Recognition of a helical surface on gp16 by a minibinder

A surface that mixes exposed hydrocarbon with many charged groups poses a double problem. A partner must cover the nonpolar side chains while supplying hydrogen bonds or opposite charges to any polar groups it takes out of water. The target here, the Mu-like prophage protein gp16 from Chromatiaceae, presented such a surface to a three-helix binder of 65 residues.

The target sequence was: MDREIVYIHIAKQALGLDDATYRAMLQRIGGVSSSAKLNGAQRAALLAEFRAAGWKPTPPKRAGRGPRADALARKALLRKVQALLADQQLPWSYAEAIVRRQRGLSADTRCPVELIDAEQARGLIAALSRRQRKTRAATPEPTA

The starting binder was: SEEEEEERRMIARVLEWLLRLKRGEDPDESLSEEIAEFLDDMSRKEEEMYNEITRIMWEVMYGEQ

The two are predicted to dock like this:
Amino acid sequence: MDREIVYIHIAKQALGLDDATYRAMLQRIGGVSSSAKLNGAQRAALLAEFRAAGWKPTPPKRAGRGPRADALARKALLRKVQALLADQQLPWSYAEAIVRRQRGLSADTRCPVELIDAEQARGLIAALSRRQRKTRAATPEPTA
Amino acid sequence: SEEEEEERRMIARVLEWLLRLKRGEDPDESLSEEIAEFLDDMSRKEEEMYNEITRIMWEVMYGEQ
Repeated sequence: MDREIVYIHIAKQALGLDDATYRAMLQRIGGVSSSAKLNGAQRAALLAEFRAAGWKPTPPKRAGRGPRADALARKALLRKVQALLADQQLPWSYAEAIVRRQRGLSADTRCPVELIDAEQARGLIAALSRRQRKTRAATPEPTA
Repeated sequence: SEEEEEERRMIARVLEWLLRLKRGEDPDESLSEEIAEFLDDMSRKEEEMYNEITRIMWEVMYGEQ
């Protein structure tokens, strides 16, 4: 079940299927609106249709490490972000705004801190740490 | 918002679930079902975040082995 769930979403994204097409496939194959409700045979049928549509279940060029493969390092860095936010009484939205600005993204672009890579996390930590040092060194607090 | 906090909690659970899969651990079926439902919901509501999650899935499943 678990690996099939991952492959379903990888394939959906790789094929560029919109939500309506994806839901129609779920309805046709299993009479359901969510892949969570498919049984094992139905999941296999869905994946077979994805493969027939041109999806390859493995990376075509190199099977080696991706540039952002260290999820454990990300988790540790995110714990550091949480501590810095808590110490300064800042919301997670503040951290998201920093990442958005550092990436040059518009104010309307979602940038969930949980999904950032390690480089982005280090830049965020550096910004929060600079703010912490300025706040501790000065009163009144600098404008945000 | 409360919705953004719940979303962050579920994203963190998805990441932990993926790490367990990479290690060859068997998560319980109720967690797997919750994650499947969440991923389907994300694909409808938040395409950019959904695409980032699927990119991480690629890295976990086909990165360092």

The binder's helices gathered around target residues D2, V6, H9 and I10, and also reached a polar patch near target Y22 and a flank bearing R110 and L115. All structures were computed, and every binding outcome was a prediction drawn from a modelled interface, not a measurement. Each round altered the parent sequence, meaning the best design so far.

Round 1 combined S32N, D40W and G63Q, and was predicted to be a large regression from the parent sequence. The variant could not be placed reliably on the target. In the parent, binder D40 had hydrogen-bonded to target Y22, S34 and S35, and binder S32 to target D2. A bulky indole could hardly replace a carboxylate among those hydroxyls, making D40W a plausible, though unproven, cause.

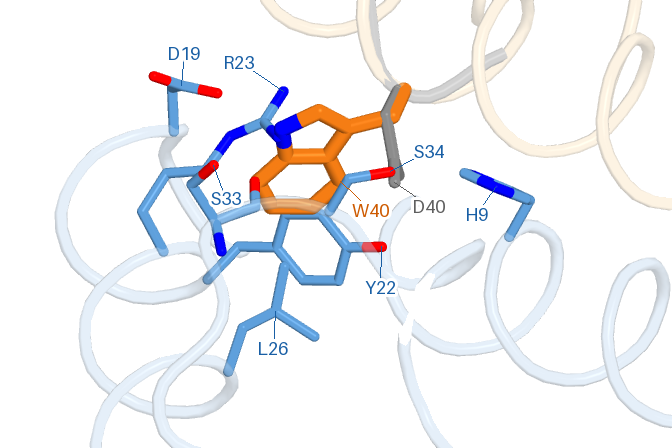
D40W laid onto the parent's pose, with the old side chain gray, the new one orange and target residues, including Y22, R23 and S34, blue. Each close-up shows one of several predicted models, with close polar atoms joined by dashes; the text follows the consensus of the predictions, so the two can differ.

Under E33K, E46N and E59I in round 2, the modelled interface became neither stronger nor weaker. Binder K33 settled against target M1, while I59 made no lasting contact. The binder shifted, and its positions 7 and 46 both lost salt bridges to target R110. Those bridges were apparently dispensable or compensated, and the parent was kept.

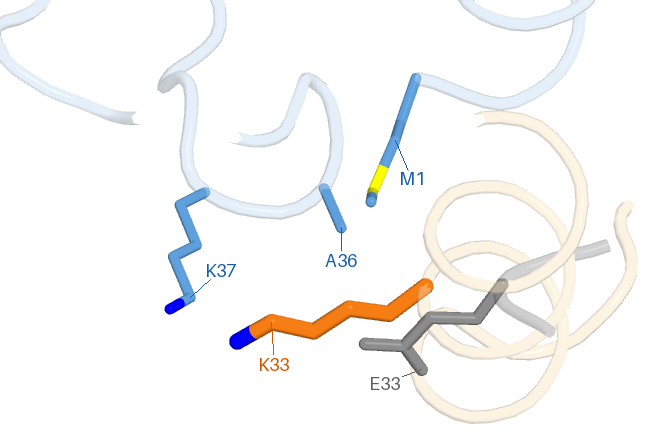
E33K with target M1, A36 and K37.

Predicted affinity after S32Y, I53V and G63Y in round 3 was reduced. Binder Y32 lay against target D2 without the serine's hydrogen bond, V53 lost contact with target L115, and Y63 only grazed target R68. Binder Y62 also lost its hydrogen bond to target Y7. New packing by binder L18 and L21 seemingly did not offset these changes.

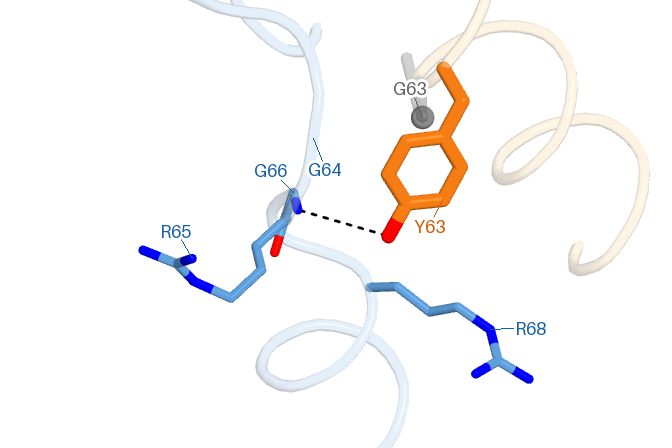
G63Y with target R65 and R68, the old binder laid onto the new pose.

Round 4 introduced L18D, R55Q and M61A, a steep predicted step down from the parent. No dependable bound structure emerged. Binder M61 had covered target R3 and V6, and binder L18 had brushed the same valine. Removing hydrocarbon there while bringing in a carboxylate probably left V6 poorly matched.

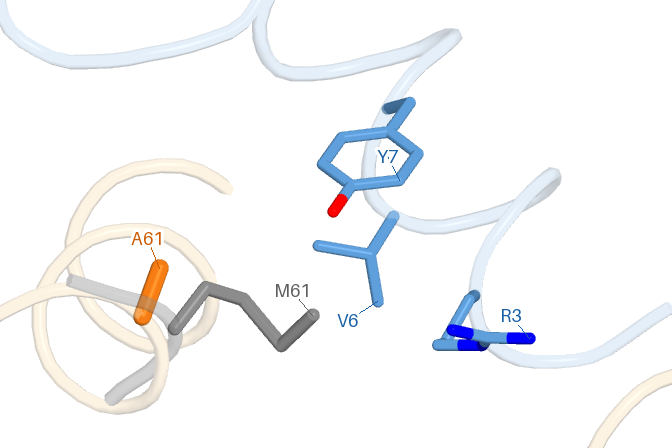
M61A laid onto the parent's pose, with target R3, V6 and Y7.

With E7Q, M57Y and E59Q in round 5, the computed interface became far weaker, and its geometry was uncertain. Binder M57 had fitted against target V6 and I10, where a rigid phenol may have been harder to accommodate than a flexible thioether. E7Q also removed a charge that had paired with target R110.

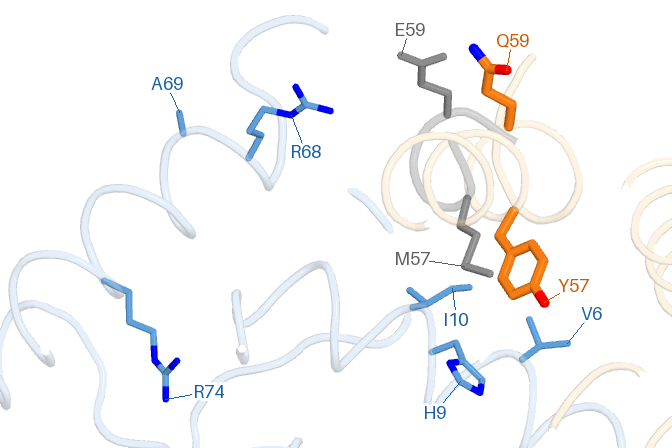
M57Y and E59Q with target V6, H9, I10 and R74.

Expected affinity after E16S and R55Q in round 6 was essentially unchanged, so the parent stayed. Binder S16 gave up the salt bridge to target K75, and Q55 made only glancing contacts. Among other gains and losses, binder R44 paired with target D19. The tolerance of Q55 here suggested that round 4 had suffered from its other substitutions.

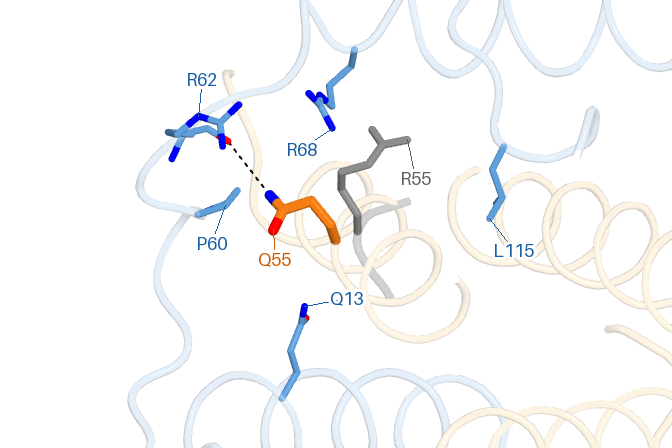
R55Q with target Q13, P60, R62 and L115.

Round 7 brought I11G, R55Q and E64I, and was a predicted regression. Glycine removed the packing of binder I11 against target E114 and L115, while I64 could not keep the salt bridge to target R65. The binder shifted and lost its bridges to target R110. Glycine may also have loosened the first helix.

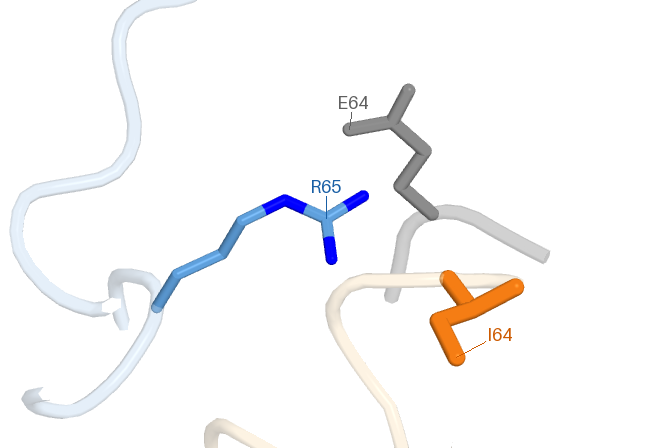
E64I with target R65.

Under L39A and I53P in round 8, the interface was predicted to weaken greatly, and no clear binding mode remained. Binder L39 had rested on target H9, which alanine would struggle to reach. Proline, lacking an amide hydrogen, probably disrupted the binder's third helix. Either defect could have sufficed.

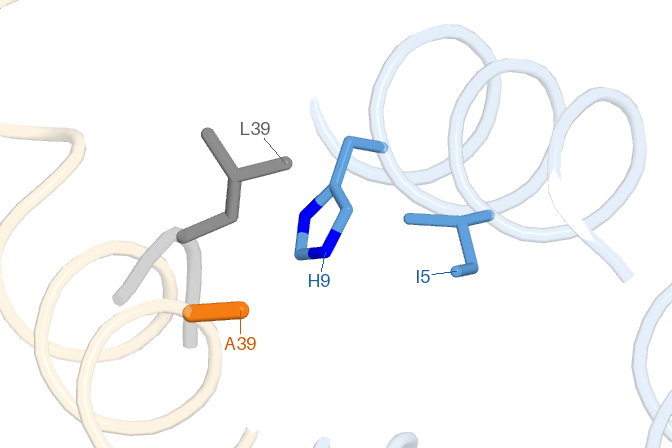
L39A laid onto the parent's pose, with target I5 and H9.

Computed affinity after E4P, P27I and S43E in round 9 fell sharply. In the parent, binder P27 had touched target D2, and S43 had sat near target K12, D19 and R23. A proline in a helix, a reshaped loop or crowding at position 43 might each have hurt, but the variant's structure was too uncertain to tell.

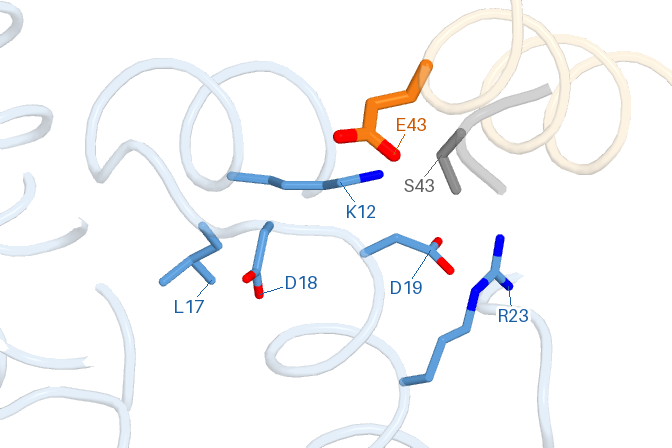
S43E with target K12, D19 and R23.

Round 10 paired L39M with E59I and, by prediction, fell behind the parent. Binder M39 still met target H9, but the binder moved, parting its E7, E52 and I56 from target R110, L115 and R74, respectively. Since E59I had been tolerated in round 2, suspicion fell on the loss of leucine's branched shape.

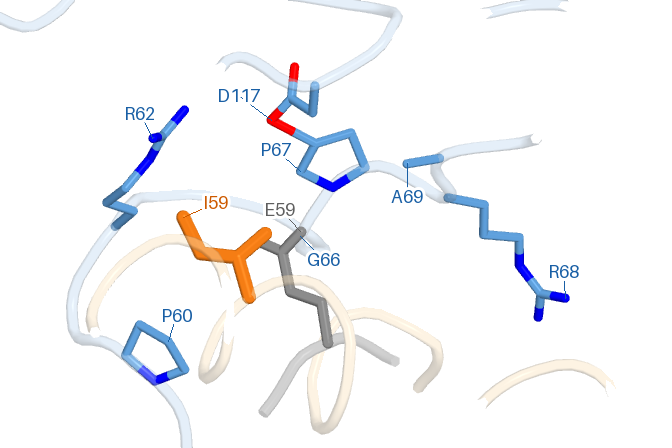
E59I with target P60, R62, R68 and A69.

With S43I, Y50H and W58K in round 11, the modelled interface became much weaker and could not be defined with confidence. Binder Y50 had both packed against and hydrogen-bonded to target H9, and W58 had covered target I10, T58 and P59. A shorter ring and a charged chain were probably poor replacements for these broad aromatic surfaces.

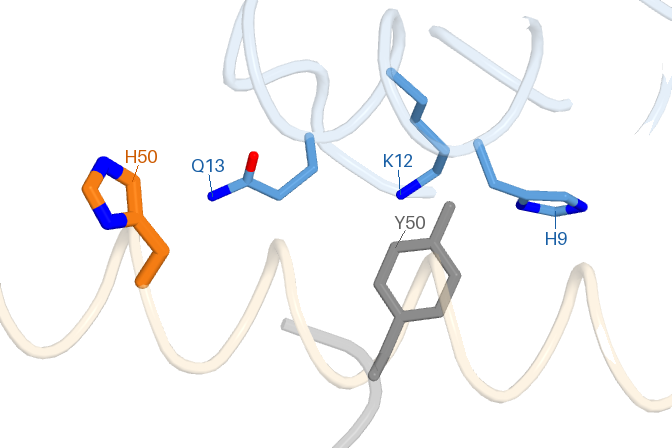
Y50H laid onto the parent's pose, with target H9, K12 and Q13.

Predicted affinity after E46L, R55E and G63A in round 12 was greatly reduced, with no trustworthy placement of the binder. The only firm contact at these positions had been between binder E46 and target R110, and round 2 had lost it without net cost. The contacts therefore did not explain this result.

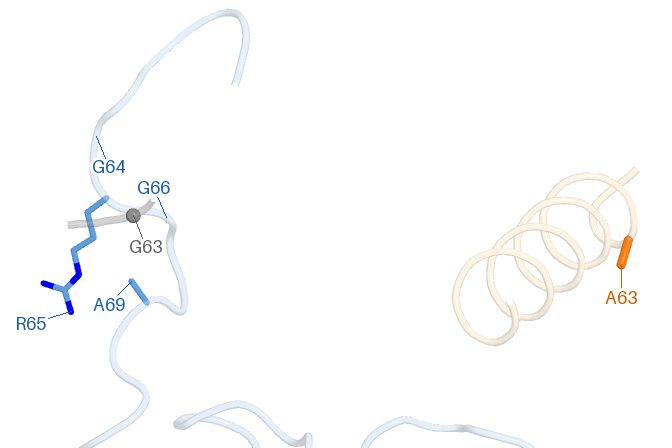
G63A laid onto the parent's pose, with target G64, R65, G66 and A69.

Round 13 combined A12I, T54V and R55Q, a predicted improvement on the parent sequence. Binder V54 kept contact with target H9 and Q13 and added I10, Q55 lay against target A71, and I12 made no stable contact. The binder shifted, gaining a hydrogen bond from its N51 to target Q13 while losing contacts with target R110 and W92. A methyl in place of threonine's hydroxyl plausibly suited target I10, although this was not tested alone. All three substitutions were carried forward.

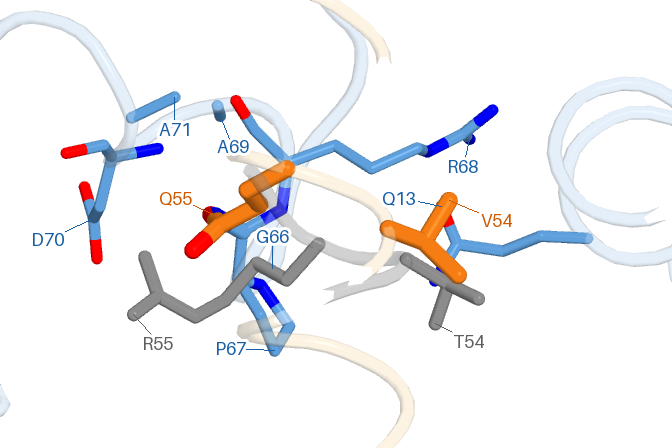
T54V and R55Q with target Q13, R68, A69 and A71.

Under W17Y, L39T and Q65E in round 14, the computed interface became far weaker than the new parent's, and the bound arrangement was unresolved. Binder W17 had spanned target D2, I5 and V6, hydrogen-bonding to D2, while L39 had met target H9. Smaller, more polar replacements probably covered this helix less well.

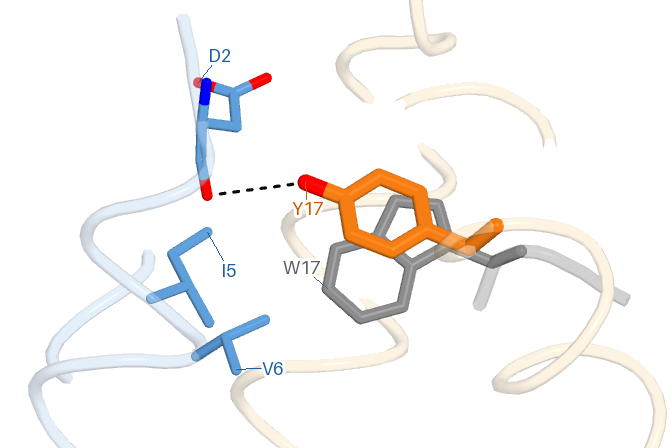
W17Y with target D2, I5 and V6.

Expected affinity after R44E, V60I and Y62I in round 15 improved. Binder I62 gave up a hydrogen bond to the backbone of target P57 but packed more widely, adding target Y7 and I10 to P57, T58 and P59. R44E removed a positive charge from beside target R23, and I60 stayed out of contact. The binder moved, and its S43 gained hydrogen bonds to target K12 and D19, although its W17 and M57 lost some contacts. Relief of repulsion and broader packing may both have helped. This variant became the parent.

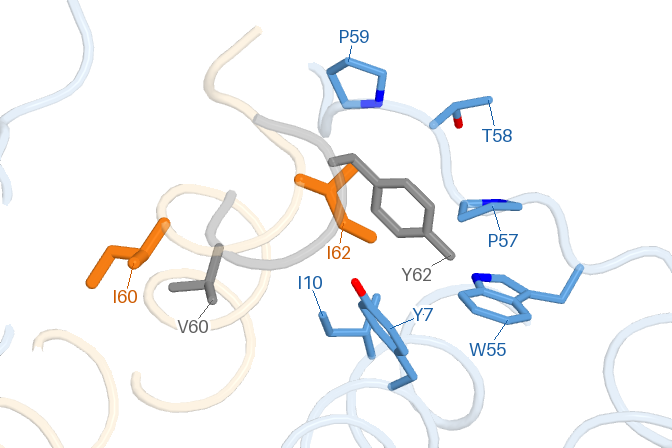
Y62I and V60I with target Y7, I10, P57 and P59, the old binder laid onto the new pose.

Round 16 introduced L19R, R23W and W58M, a large predicted regression. Binder W58 had covered target I10, A14 and P60 and hydrogen-bonded to the backbone of target T58, whereas M58 reached only I10. Binder S43 also lost its bond to target K12. The other two positions made little contact before or after, so losing the indole was the likeliest cause.

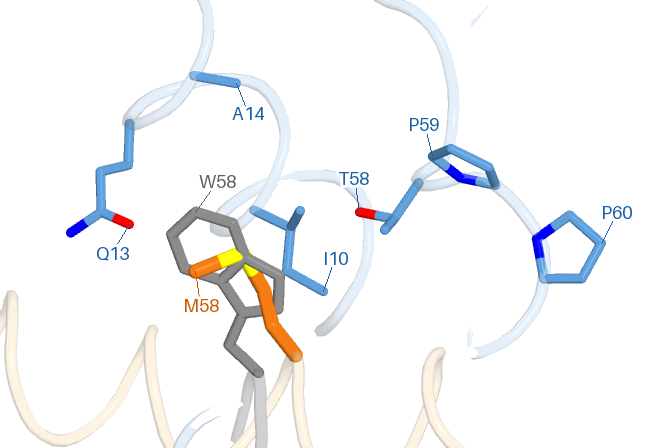
W58M with target I10, A14, T58 and P60.

With N51T and I53L in round 17, the modelled interface became stronger, and both substitutions were kept. Binder T51 preserved a backbone hydrogen bond to target Q13, L53 no longer touched target L115 consistently, and binder L18 gained packing against target V6. The local contacts did not explain the gain, though leucine's preference for helices may have contributed.

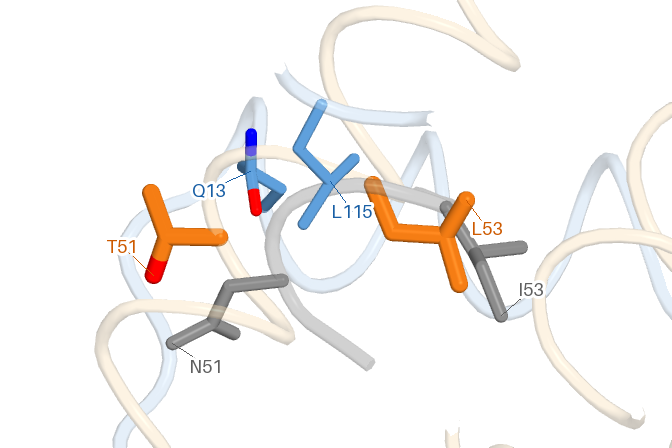
N51T and I53L with target Q13 and L115.

Predicted affinity after E16S, D28S and M49I in round 18 was reduced. Binder M49 had reached target R110, P112 and L115, and the shorter, branched isoleucine held none of them. Binder E47 gained salt bridges to target K75 and R79, but those to target R110 vanished, and binder D26 approached the like charge of target D2. Positions 16 and 28 had no lasting contacts, which pointed toward M49I.

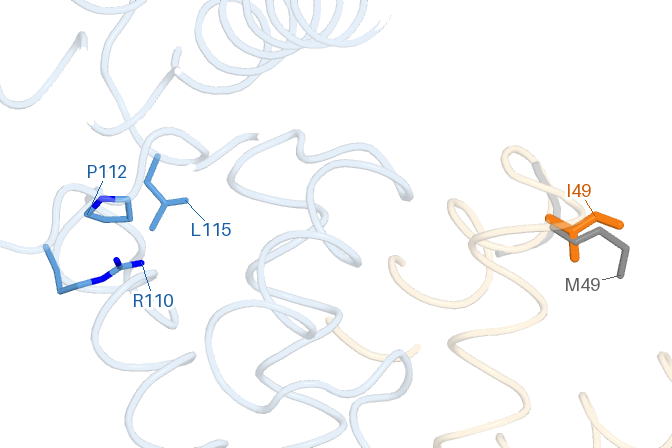
M49I with target R110, P112 and L115.

The best design was that of round 17, carrying A12I, R44E, N51T, I53L, T54V, R55Q, V60I and Y62I. It was predicted to bind far better than the starting design, through a confidently modelled interface.

Its sequence was: SEEEEEERRMIIRVLEWLLRLKRGEDPDESLSEEIAEFLDDMSEKEEEMYTELVQIMWEIMIGEQ

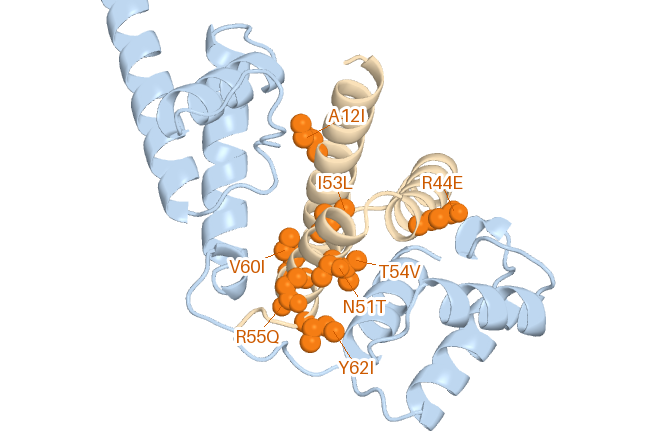
The final complex, with the target pale blue, the binder pale orange and the side chains that differ from the start as orange spheres.

The predictions favored nonpolar cover for the target's first helix and the loop beside it. Binder W17, L18, M57 and M61 surrounded target V6, while binder L39, Y50 and V54 met target H9. Near target I10, the preferred designs had tryptophan at binder position 58, offering breadth and a hydrogen bond, and a branched aliphatic side chain at 62. Small polar groups at binder positions 32, 40 and 43 served target D2, the Y22 patch and the K12 and D19 pair, respectively, and a long, flexible M49 reached the target's L115 flank.

The predictions disfavored variants that shrank or charged these nonpolar anchors, put bulky rings at binder positions 40 or 57, or placed proline or glycine in a helix. They also leaned against a positive charge beside target R23, whereas peripheral salt bridges appeared negotiable. Because substitutions always came in groups, each preference for a single position remained an inference.